# Changing a nanobody against a bacterial MGMT family protein

The starting design was a 117-residue nanobody (VHH) aimed at a bacterial protein of the MGMT family. Every structure and binding effect described here was inferred by computation, not observed in an experiment.

Target sequence: MSKLEKKGPAADKGRVVGPGFNKRVYALVQKIPRGSVATYGDIAAALGEAKVARHVGWALAALQKAADNELYNGESVPWHRVVNARGTISVGGNPLRPPEQALRLREEGVEVSAQNKLQLDKYRLRNIST

Starting nanobody: QVQLQESGGGLVQPGGSLRLSCAASGSLSDIIFNGWYRQAPGKQREPVAISVRSGKTHYAEPVKGRFTISRDNAQNKVYLQMNSLKPEDTAVYYCWLLYEGATRRSWGQGTQVTVSS

Computed backbone of the complex, before any changes:
């Protein structure tokens, strides 16, 4: 029903971004094995739309508010394995998220510098698919 | 493996203060990170405060300015001073440490903090 989104400011969110988008992000991120990373763009591209990397970031940020008993929450989805295209941990609204991400990655054997940077060539997952 | 035990939790009225203590069975001299998590009923555990080896500290936005993480190397203790407590701070609070060379954090068993009138 993509043609029904005609009200208000132009909602140019594609069919990829809509009901169930966050669940698809979480399911895909769960496929990233321990010790590997993907970029937000990698996740977006695997969902069929590389231009929605920002929405991937929002989906992963929403895990911070998930209830403990939800299927997808901050413990069940390895959100810490997703970094930006420069191999850097992104800064968001929660100042604890970047150091927590660095800690979780280090616990998995991923080298993370004091500047929150890692070598994508060394850790980036080659194949990620739905 | 280092054992950690929290203490200092309890029931307190809104606006009150508590100081949580975390006793480590080993020396603090080789830790590279330490911090506190909390978990409210039905919610995920969330980080509250993190201290790095350099002494730099980071706080969750809801607690910034009200909570202070510190430590006493001579007593092998880490602390969380909690001031101006709110009902939203009600949770089990867990301390944790990461030692240089370790692959996993050491966690405490948690201490209950309840803020209620």
């Amino acid at each position: 029903m993509s043609k029904l989104e005609k009200k208000g400011p132009a909602a140019d969110k594609g069919r990829v971004v809509g009901p169930g988008f966050n669940k698809r992000v979480y399911a895909l991120v769960q496929k990233i094995p321990r010790g590997s990373v993907a970029t937000y763009g990698d996740i977006a591209a695997a969902l069929g739309e590389a231009k929605v990397a920002r929405h991937v970031g929002w989906a992963l940020a929403a895990l911070q508010k998930a209830a403990d008993n939800e299927l997808y929450n901050g413990e069940s989805v390895p959100w810490h394995r997703v970094v930006n295209a420069r191999g850097t941990i992104s800064v968001g609204g929660n100042p604890l998220r970047p150091p927590e991400q660095a800690l979780r990655l280090r616990e998995e054997g991923v080298e993370v510098s004091a500047q929150n940077k890692l070598q994508l060539d060394k850790y980036r997952l080659r194949n990620i698919s739905t | 493996q280092v054992q950690l035990q929290e203490s200092g939790g309890g029931l307190v009225q809104p606006g009150g203060s508590l100081r949580l203590s975390c006793a480590a069975s080993g020396s603090l001299s080789d830790i590279i990170f330490n911090g506190w998590y909390r978990q409210a009923p039905g919610k995920q555990r969330e980080p509250v405060a993190i201290s790095v080896r350099s002494g730099k500290t980071h706080y969750a936005e809801p607690v910034k300015g009200r909570f202070t993480i510190s430590r006493d190397n001579a007593q092998n203790k880490v602390y969380l001073q909690m001031n101006s407590l709110k009902p939203e701070d009600t949770a089990v609070y867990y301390c944790w440490l990461l030692y240089e060379g370790a692959t996993r954090r050491s966690w405490g068993q948690g201490t209950q903090v309840t803020v209620s009138s």

Residues are numbered sequentially along each chain, not by an antibody scheme.

The nanobody sat side-on, using its framework as well as its CDR loops. Its Gly42 and Gln44 hydrogen-bonded to target backbone between Leu63 and Gly74, and its Tyr37 to target Glu100 and Arg104. Its Pro47, Ile50, His58 and Ala60 covered target Leu96 and Pro99, while its Phe33 and Trp96 met target Leu103. Its Arg105 formed salt bridges with target Glu100 and Glu107.

Each candidate was made from, and compared with, the best design so far, called the parent sequence.

## Candidate 1: I50L and Y59V

In CDR2, Ile50 rested against target Leu96 and Pro99, and Tyr59 grazed target Pro95 and Leu96. With I50L and Y59V, predicted binding was weaker, and the candidate could not be placed reliably. Both changes kept hydrophobic character but altered shape, which may have spoiled the fit.

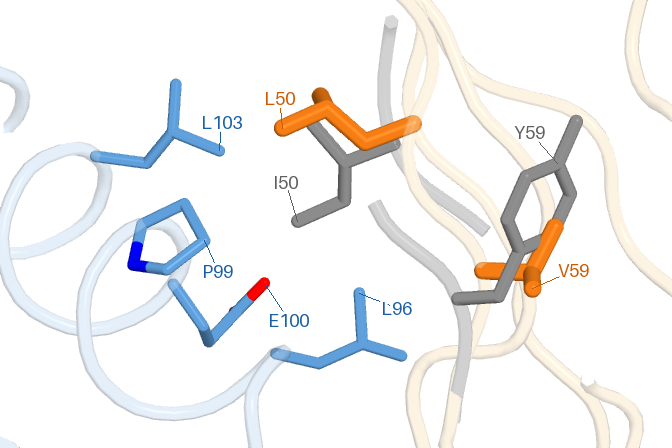
I50L and Y59V overlaid on the parent's pose near target Leu96 and Pro99, with old side chains gray, new ones orange and target residues blue. Each close-up shows one of several predicted models, with close polar atoms joined by dashes; the text counts only contacts that most of the models share.

## Candidate 2: H58P and L98V

His58 in CDR2 lay against target Pro99, and Leu98 in CDR3 brushed target Leu103. H58P with L98V was predicted to stabilize the complex, and this became the parent sequence. Pro58 settled against target Pro95 and Leu96, Val98 kept the light contact, and binder Arg105 lost its packing with target Glu107. Proline's rigid, nonpolar ring plausibly suited this hydrophobic patch, though Val98 may have contributed.

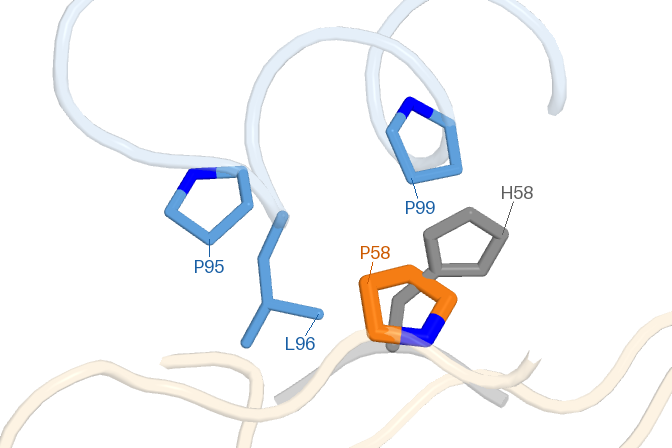
H58P with target Pro95, Leu96 and Pro99.

## Candidate 3: T103R and R105H

In CDR3, Thr103 skimmed target Arg106 and Glu107, while Arg105 bridged target Glu100 and Glu107 and leaned on target Leu103. Combining T103R and R105H ranked far lower, with no dependable binding position. Histidine is shorter than arginine and mostly uncharged, so it probably could not sustain the salt bridges.

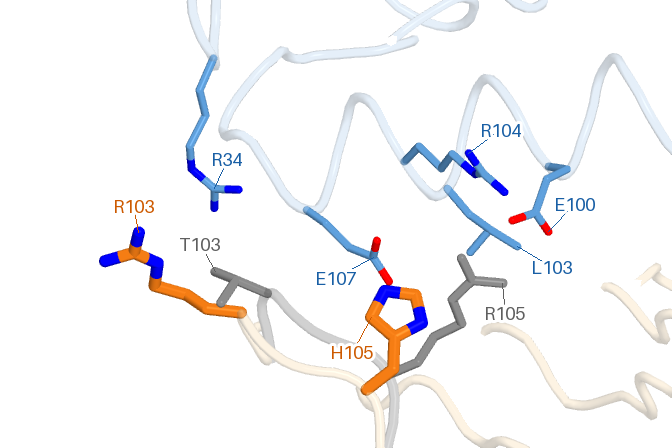
R105H and T103R overlaid on the parent's pose near target Glu100, Arg104 and Glu107.

## Candidate 4: Y59W and R104Y

Binder Tyr59 lay at the edge of target Pro95 and Leu96, and binder Arg104, in CDR3, sat near the like charge of target Arg34. Y59W and R104Y were predicted to be very harmful, leaving the pose uncertain. Any relief of charge repulsion was apparently outweighed, perhaps by the bulk of the new rings.

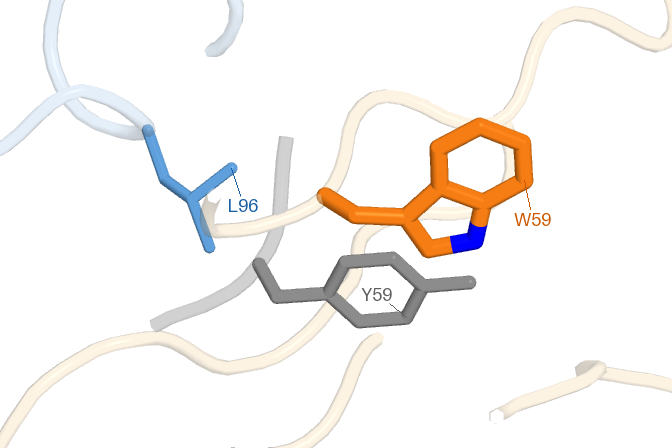
Y59W beside target Leu96.

## Candidate 5: Y59F and T103S

Y59F removed a hydroxyl from the binder near target Pro95 and Leu96, and T103S removed a methyl near target Arg106 and Glu107. Predicted binding was much weaker, and no reliable pose emerged. The faint original contacts did not explain so large an effect.

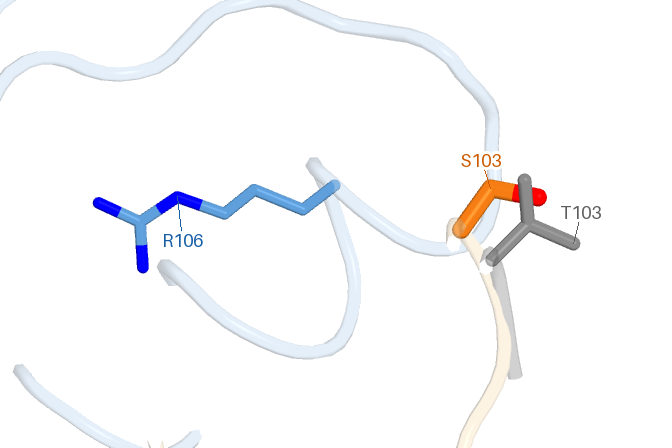
T103S beside target Arg106.

## Candidate 6: F33E and Y99L

Phe33 in CDR1 pressed against target Leu103 and Arg106, whereas Tyr99 in CDR3 had no lasting contact. The candidate with F33E and Y99L was predicted to bind more tightly and became the parent sequence.

Glu33 only brushed those same target residues, and Leu99 stayed clear. Binder Val52 gained contact with target Pro99, binder Ile50 lost contact with target Glu100, and binder Arg53 came near target Arg106. A negative charge may have suited this positive neighborhood, but no salt bridge appeared, and neither change was tested alone.

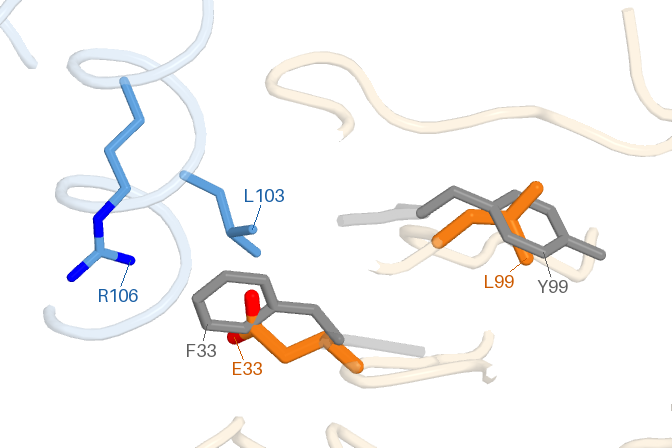
F33E and Y99L with target Leu103 and Arg106.

## Candidate 7: V98I and R105K

V98I enlarged a binder residue that grazed target Leu103, and R105K replaced the one bridging target Glu100 and Glu107. The pair was predicted to destabilize the complex greatly, and its placement was unresolved. Lysine keeps the charge but lacks arginine's broad guanidinium group, so charge alone may not have sufficed. Ile98 could also have been responsible.

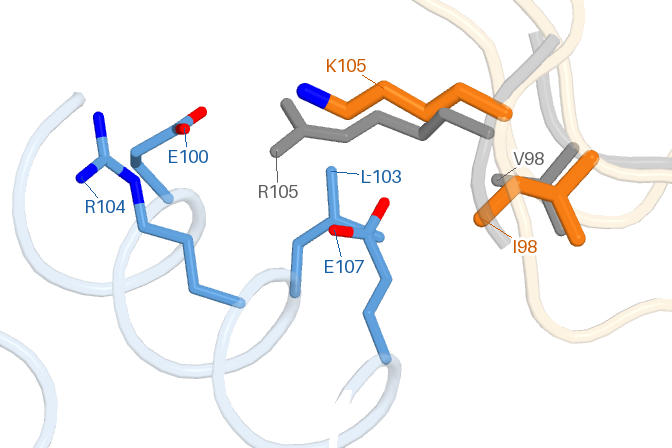
R105K and V98I with target Glu100, Leu103 and Glu107.

## Candidate 8: R53Y and Y59A

In CDR2, Arg53 stood near the positive target Arg106, and Tyr59 lightly met target Pro95 and Leu96. R53Y with Y59A ranked lower. Tyr53 made no lasting contact, and Ala59 kept the light ones. The contacts offered little explanation, although the lost tyrosine ring may have supported the nanobody's own structure.

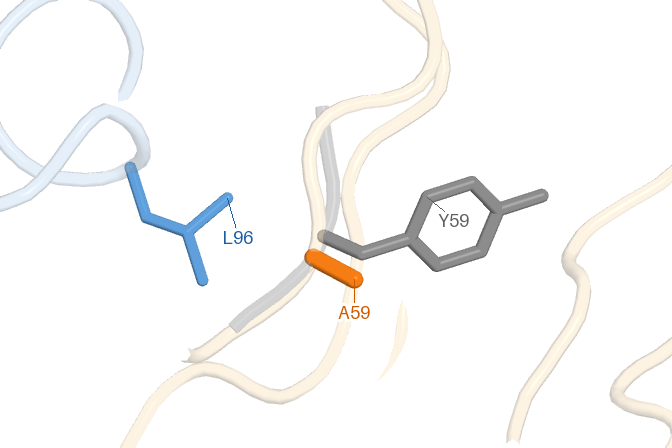
Y59A beside target Leu96.

## Candidate 9: E33M and R53A

Binder Glu33 brushed target Leu103 and Arg106, with binder Arg53 also near that arginine. E33M and R53A were predicted to be harmless but no help, so the parent sequence stayed. Met33 nestled against target Leu103, and Ala53 made no steady contact. Binder Val52 lost its packing with target Pro99, as did binder Gln44 with target Asp68, so gains and losses may have canceled.

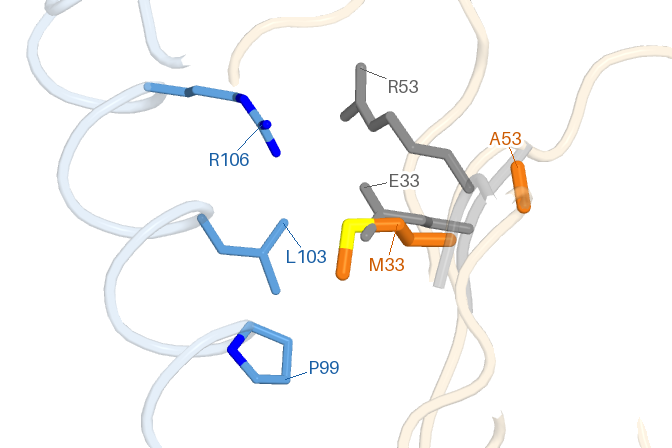
E33M and R53A with target Pro99, Leu103 and Arg106.

## Candidate 10: E33I and I50L

E33I altered the binder's light contact with target Leu103 and Arg106, while I50L reshaped the side chain covering target Leu96 and Pro99. This candidate was predicted to bind far more weakly.

The nanobody shifted, putting Ile33 against target Leu103 and Arg104, and Leu50 against target Leu96 and Glu100. Despite new packing elsewhere, hydrogen bonds from binder Tyr37 to target Glu100 and from binder Gly42 to target Asp68 were lost. The extra contact probably could not replace these anchors.

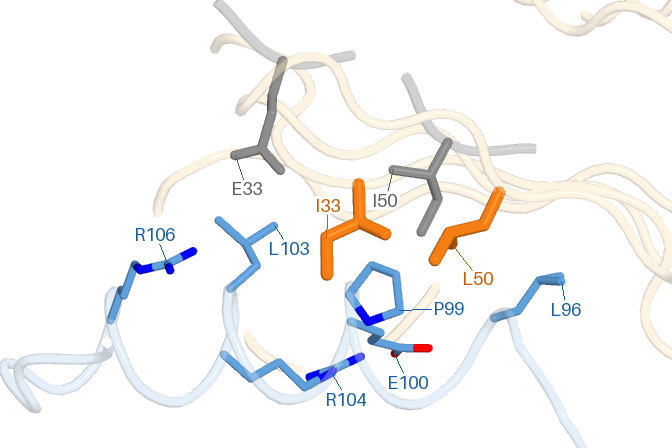
I50L and E33I with target Leu96, Pro99, Glu100 and Leu103.

## Candidate 11: V52L and R105N

Val52 in CDR2 touched target Pro99, and binder Arg105 paired with target Glu100 and Glu107. After V52L and R105N, predicted binding was far weaker, with no trustworthy pose. Short, neutral asparagine cannot form salt bridges, making it the likelier cause.

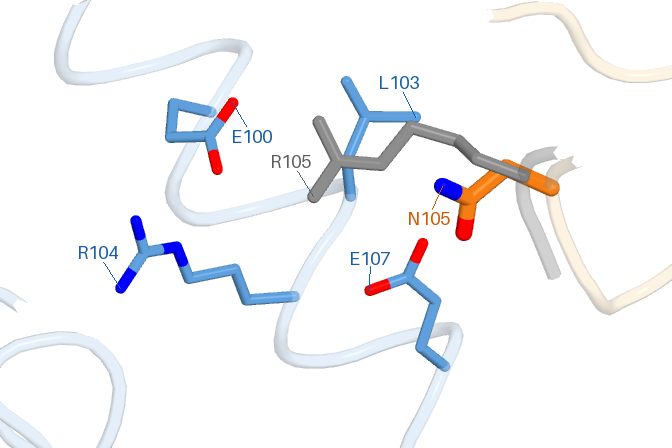
R105N overlaid on the parent's pose near target Glu100 and Glu107.

## Candidate 12: R53S and S54D

Binder Arg53 lay near target Arg106, while its CDR2 neighbor Ser54 had no regular contact. R53S and S54D were predicted to be helpful, giving a new parent sequence. Neither new residue touched the target steadily, so the gain may have come from a more negative loop near a positive target residue. Removing Arg53 had brought no net gain in candidates 8 and 9, so Asp54 may have mattered too.

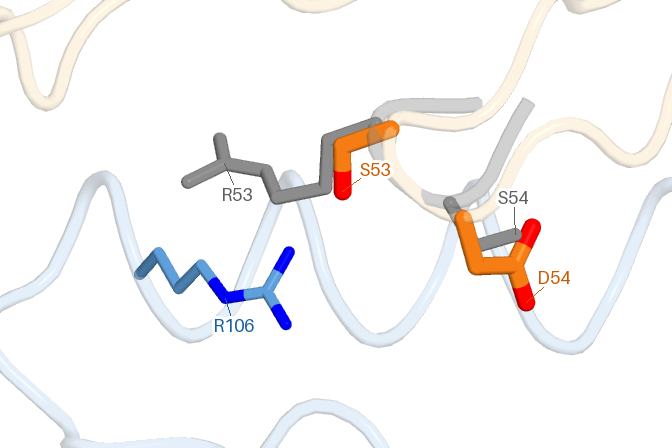
R53S and S54D with target Arg106.

## Candidate 13: I32L and V52L

Ile32 in CDR1 had no persistent contact, and binder Val52 rested on target Pro99. I32L with V52L ranked about level with the parent sequence, which was retained. Leu32 remained free of the target, and Leu52 kept the proline contact. This tolerance pointed further toward R105N as the problem in candidate 11.

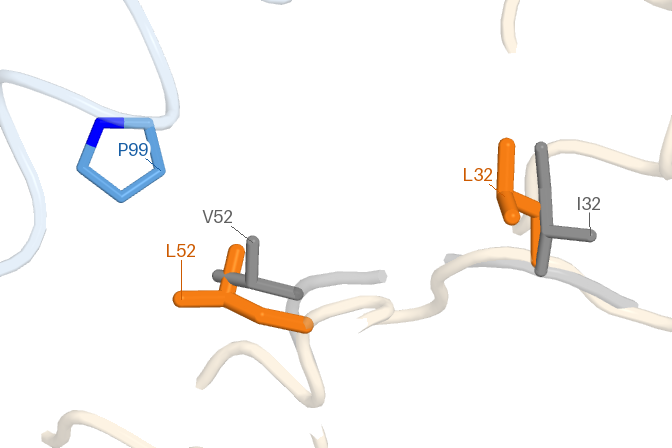
V52L and I32L with target Pro99.

## Candidate 14: I50T and R105Y

Binder Ile50 covered target Leu96 and Pro99, and binder Arg105 engaged target Glu100 and Glu107. Together, I50T and R105Y were predicted to destabilize the complex severely.

In a shifted pose, Thr50 kept only target Pro99, and Tyr105 lay against target Leu103 and Arg106. Binder Gln44 found new hydrogen bonds to target Asp68, but the binder's Tyr37 and Gly42 anchors gave way. Losing both hydrophobic cover and salt bridges probably let the nanobody slide.

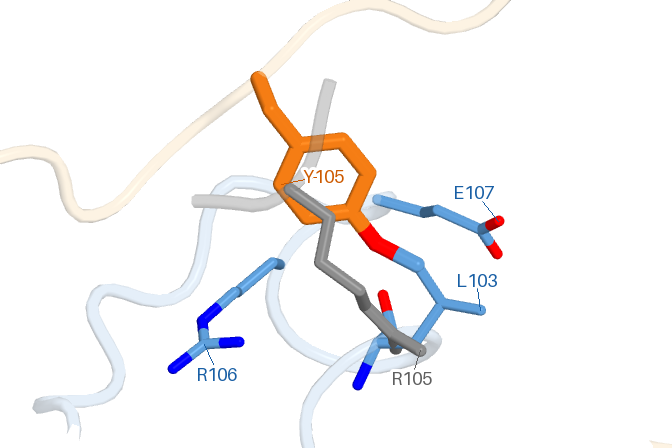
R105Y near target Leu103, Arg106 and Glu107, with the parent overlaid on the new pose.

## Candidate 15: I50L and Y59F

Binder Ile50 sat on target Leu96 and Pro99, with binder Tyr59 just reaching target Pro95 and Leu96. The candidate carrying I50L and Y59F was predicted to bind more weakly. Both new residues kept the same partners, so the contacts did not explain the decline. Isoleucine's branching or tyrosine's hydroxyl may have mattered.

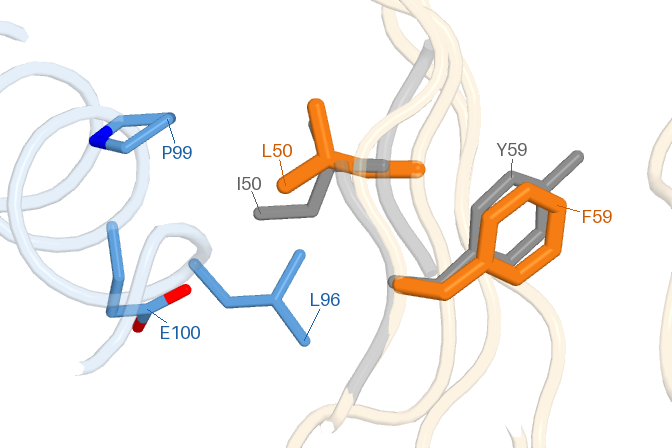
I50L and Y59F with target Leu96, Pro99 and Glu100.

## Candidate 16: E33Y and R105G

E33Y put a ring where the binder had skimmed target Leu103 and Arg106, and R105G removed the side chain bridging target Glu100 and Glu107. The result ranked far lower and had no well-defined pose. Losing the salt bridges was a likely cause, though the lost Glu33 charge may have added to it.

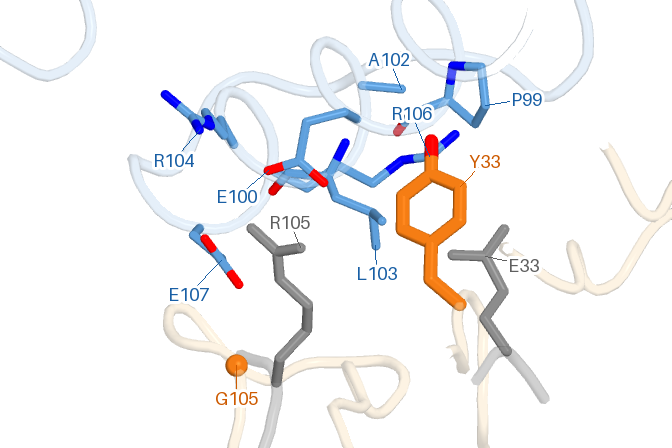
R105G and E33Y overlaid on the parent's pose near target Glu100, Leu103, Arg106 and Glu107.

## Candidate 17: P58G and Y59M

Binder Pro58 fitted against target Pro95 and Leu96, which binder Tyr59 touched lightly. P58G and Y59M were predicted to be strongly harmful. Gly58 retained only a trace of contact with target Leu96, while Met59 kept the tyrosine's light contacts. Glycine probably gave up both packing and rigidity, although every candidate that changed Tyr59 had also ranked lower.

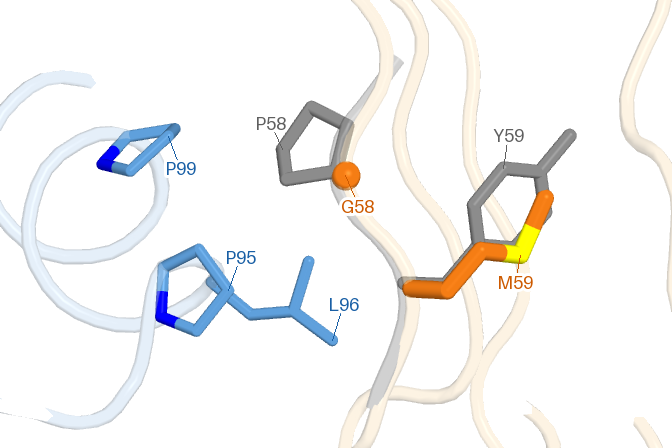
P58G and Y59M with target Pro95, Leu96 and Pro99.

## Candidate 18: W96L and R105Y

In CDR3, Trp96 and Arg105 both met target Leu103, and Arg105 also bridged target Glu100 and Glu107. With W96L and R105Y, predicted binding was weaker.

Binder Leu96 still reached target Leu103, and Tyr105 lay against target Arg106 and Glu107. The pose shifted, adding some packing but breaking hydrogen bonds from binder Gly42 to target Asp68 and from binder Gln44 to target Leu63. Again, a ring seemed a poor substitute for salt bridges.

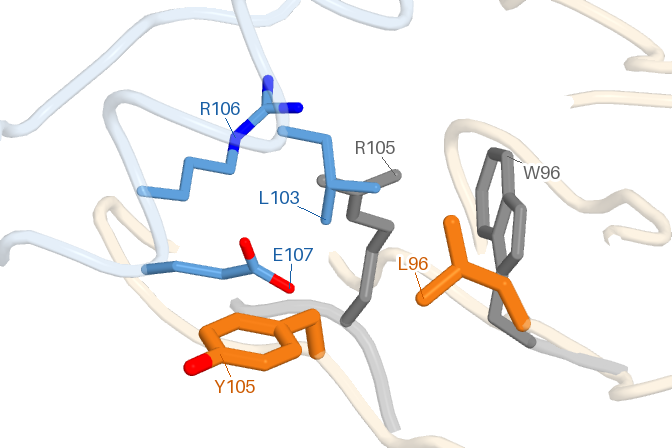
R105Y and W96L near target Leu103, Arg106 and Glu107, with the parent overlaid on the new pose.

## The resulting design

Candidate 12 was the best overall, carrying F33E, R53S, S54D, H58P, L98V and Y99L. It was predicted to bind far more tightly than the starting design, and its interface was modelled with confidence.

Final nanobody: QVQLQESGGGLVQPGGSLRLSCAASGSLSDIIENGWYRQAPGKQREPVAISVSDGKTPYAEPVKGRFTISRDNAQNKVYLQMNSLKPEDTAVYYCWLVLEGATRRSWGQGTQVTVSS

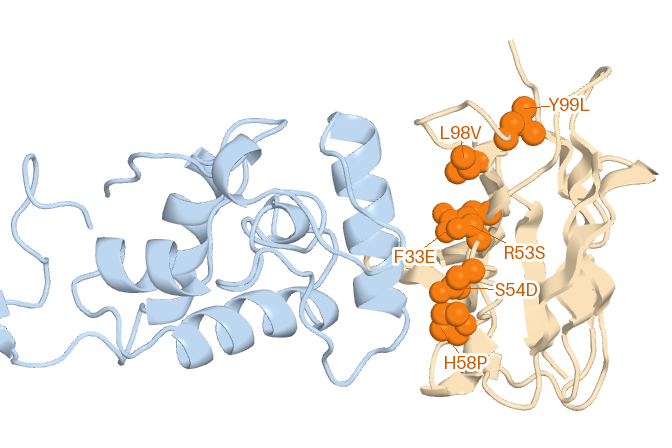
The final complex, with the target pale blue, the nanobody pale orange and side chains that differ from the start as orange spheres.

## What this target wants from a binder

The predictions favored arginine at binder position 105, bridging target Glu100 and Glu107. Every candidate that replaced it ranked lower, even with lysine, although each carried a second change.

They also favored well-shaped nonpolar side chains over target Pro95, Leu96 and Pro99: binder Pro47, Ile50, Pro58 and valine or leucine at 52, with Trp96 against target Leu103. Near target Arg106, a more negative binder surface looked useful, as with Glu33, Ser53 and Asp54, though methionine at 33 with alanine at 53 was tolerated.

The framework supplied the polar anchors. Binder Tyr37 hydrogen-bonded to target Glu100, Gly42 and Gln44 held the target backbone between Leu63 and Gly74, and Arg45 formed a salt bridge with target Glu75.

The predictions argued against trading these anchors for extra packing, putting glycine at 58, or replacing Ile50 or Tyr59, even conservatively and despite the tyrosine's slight contact with the target.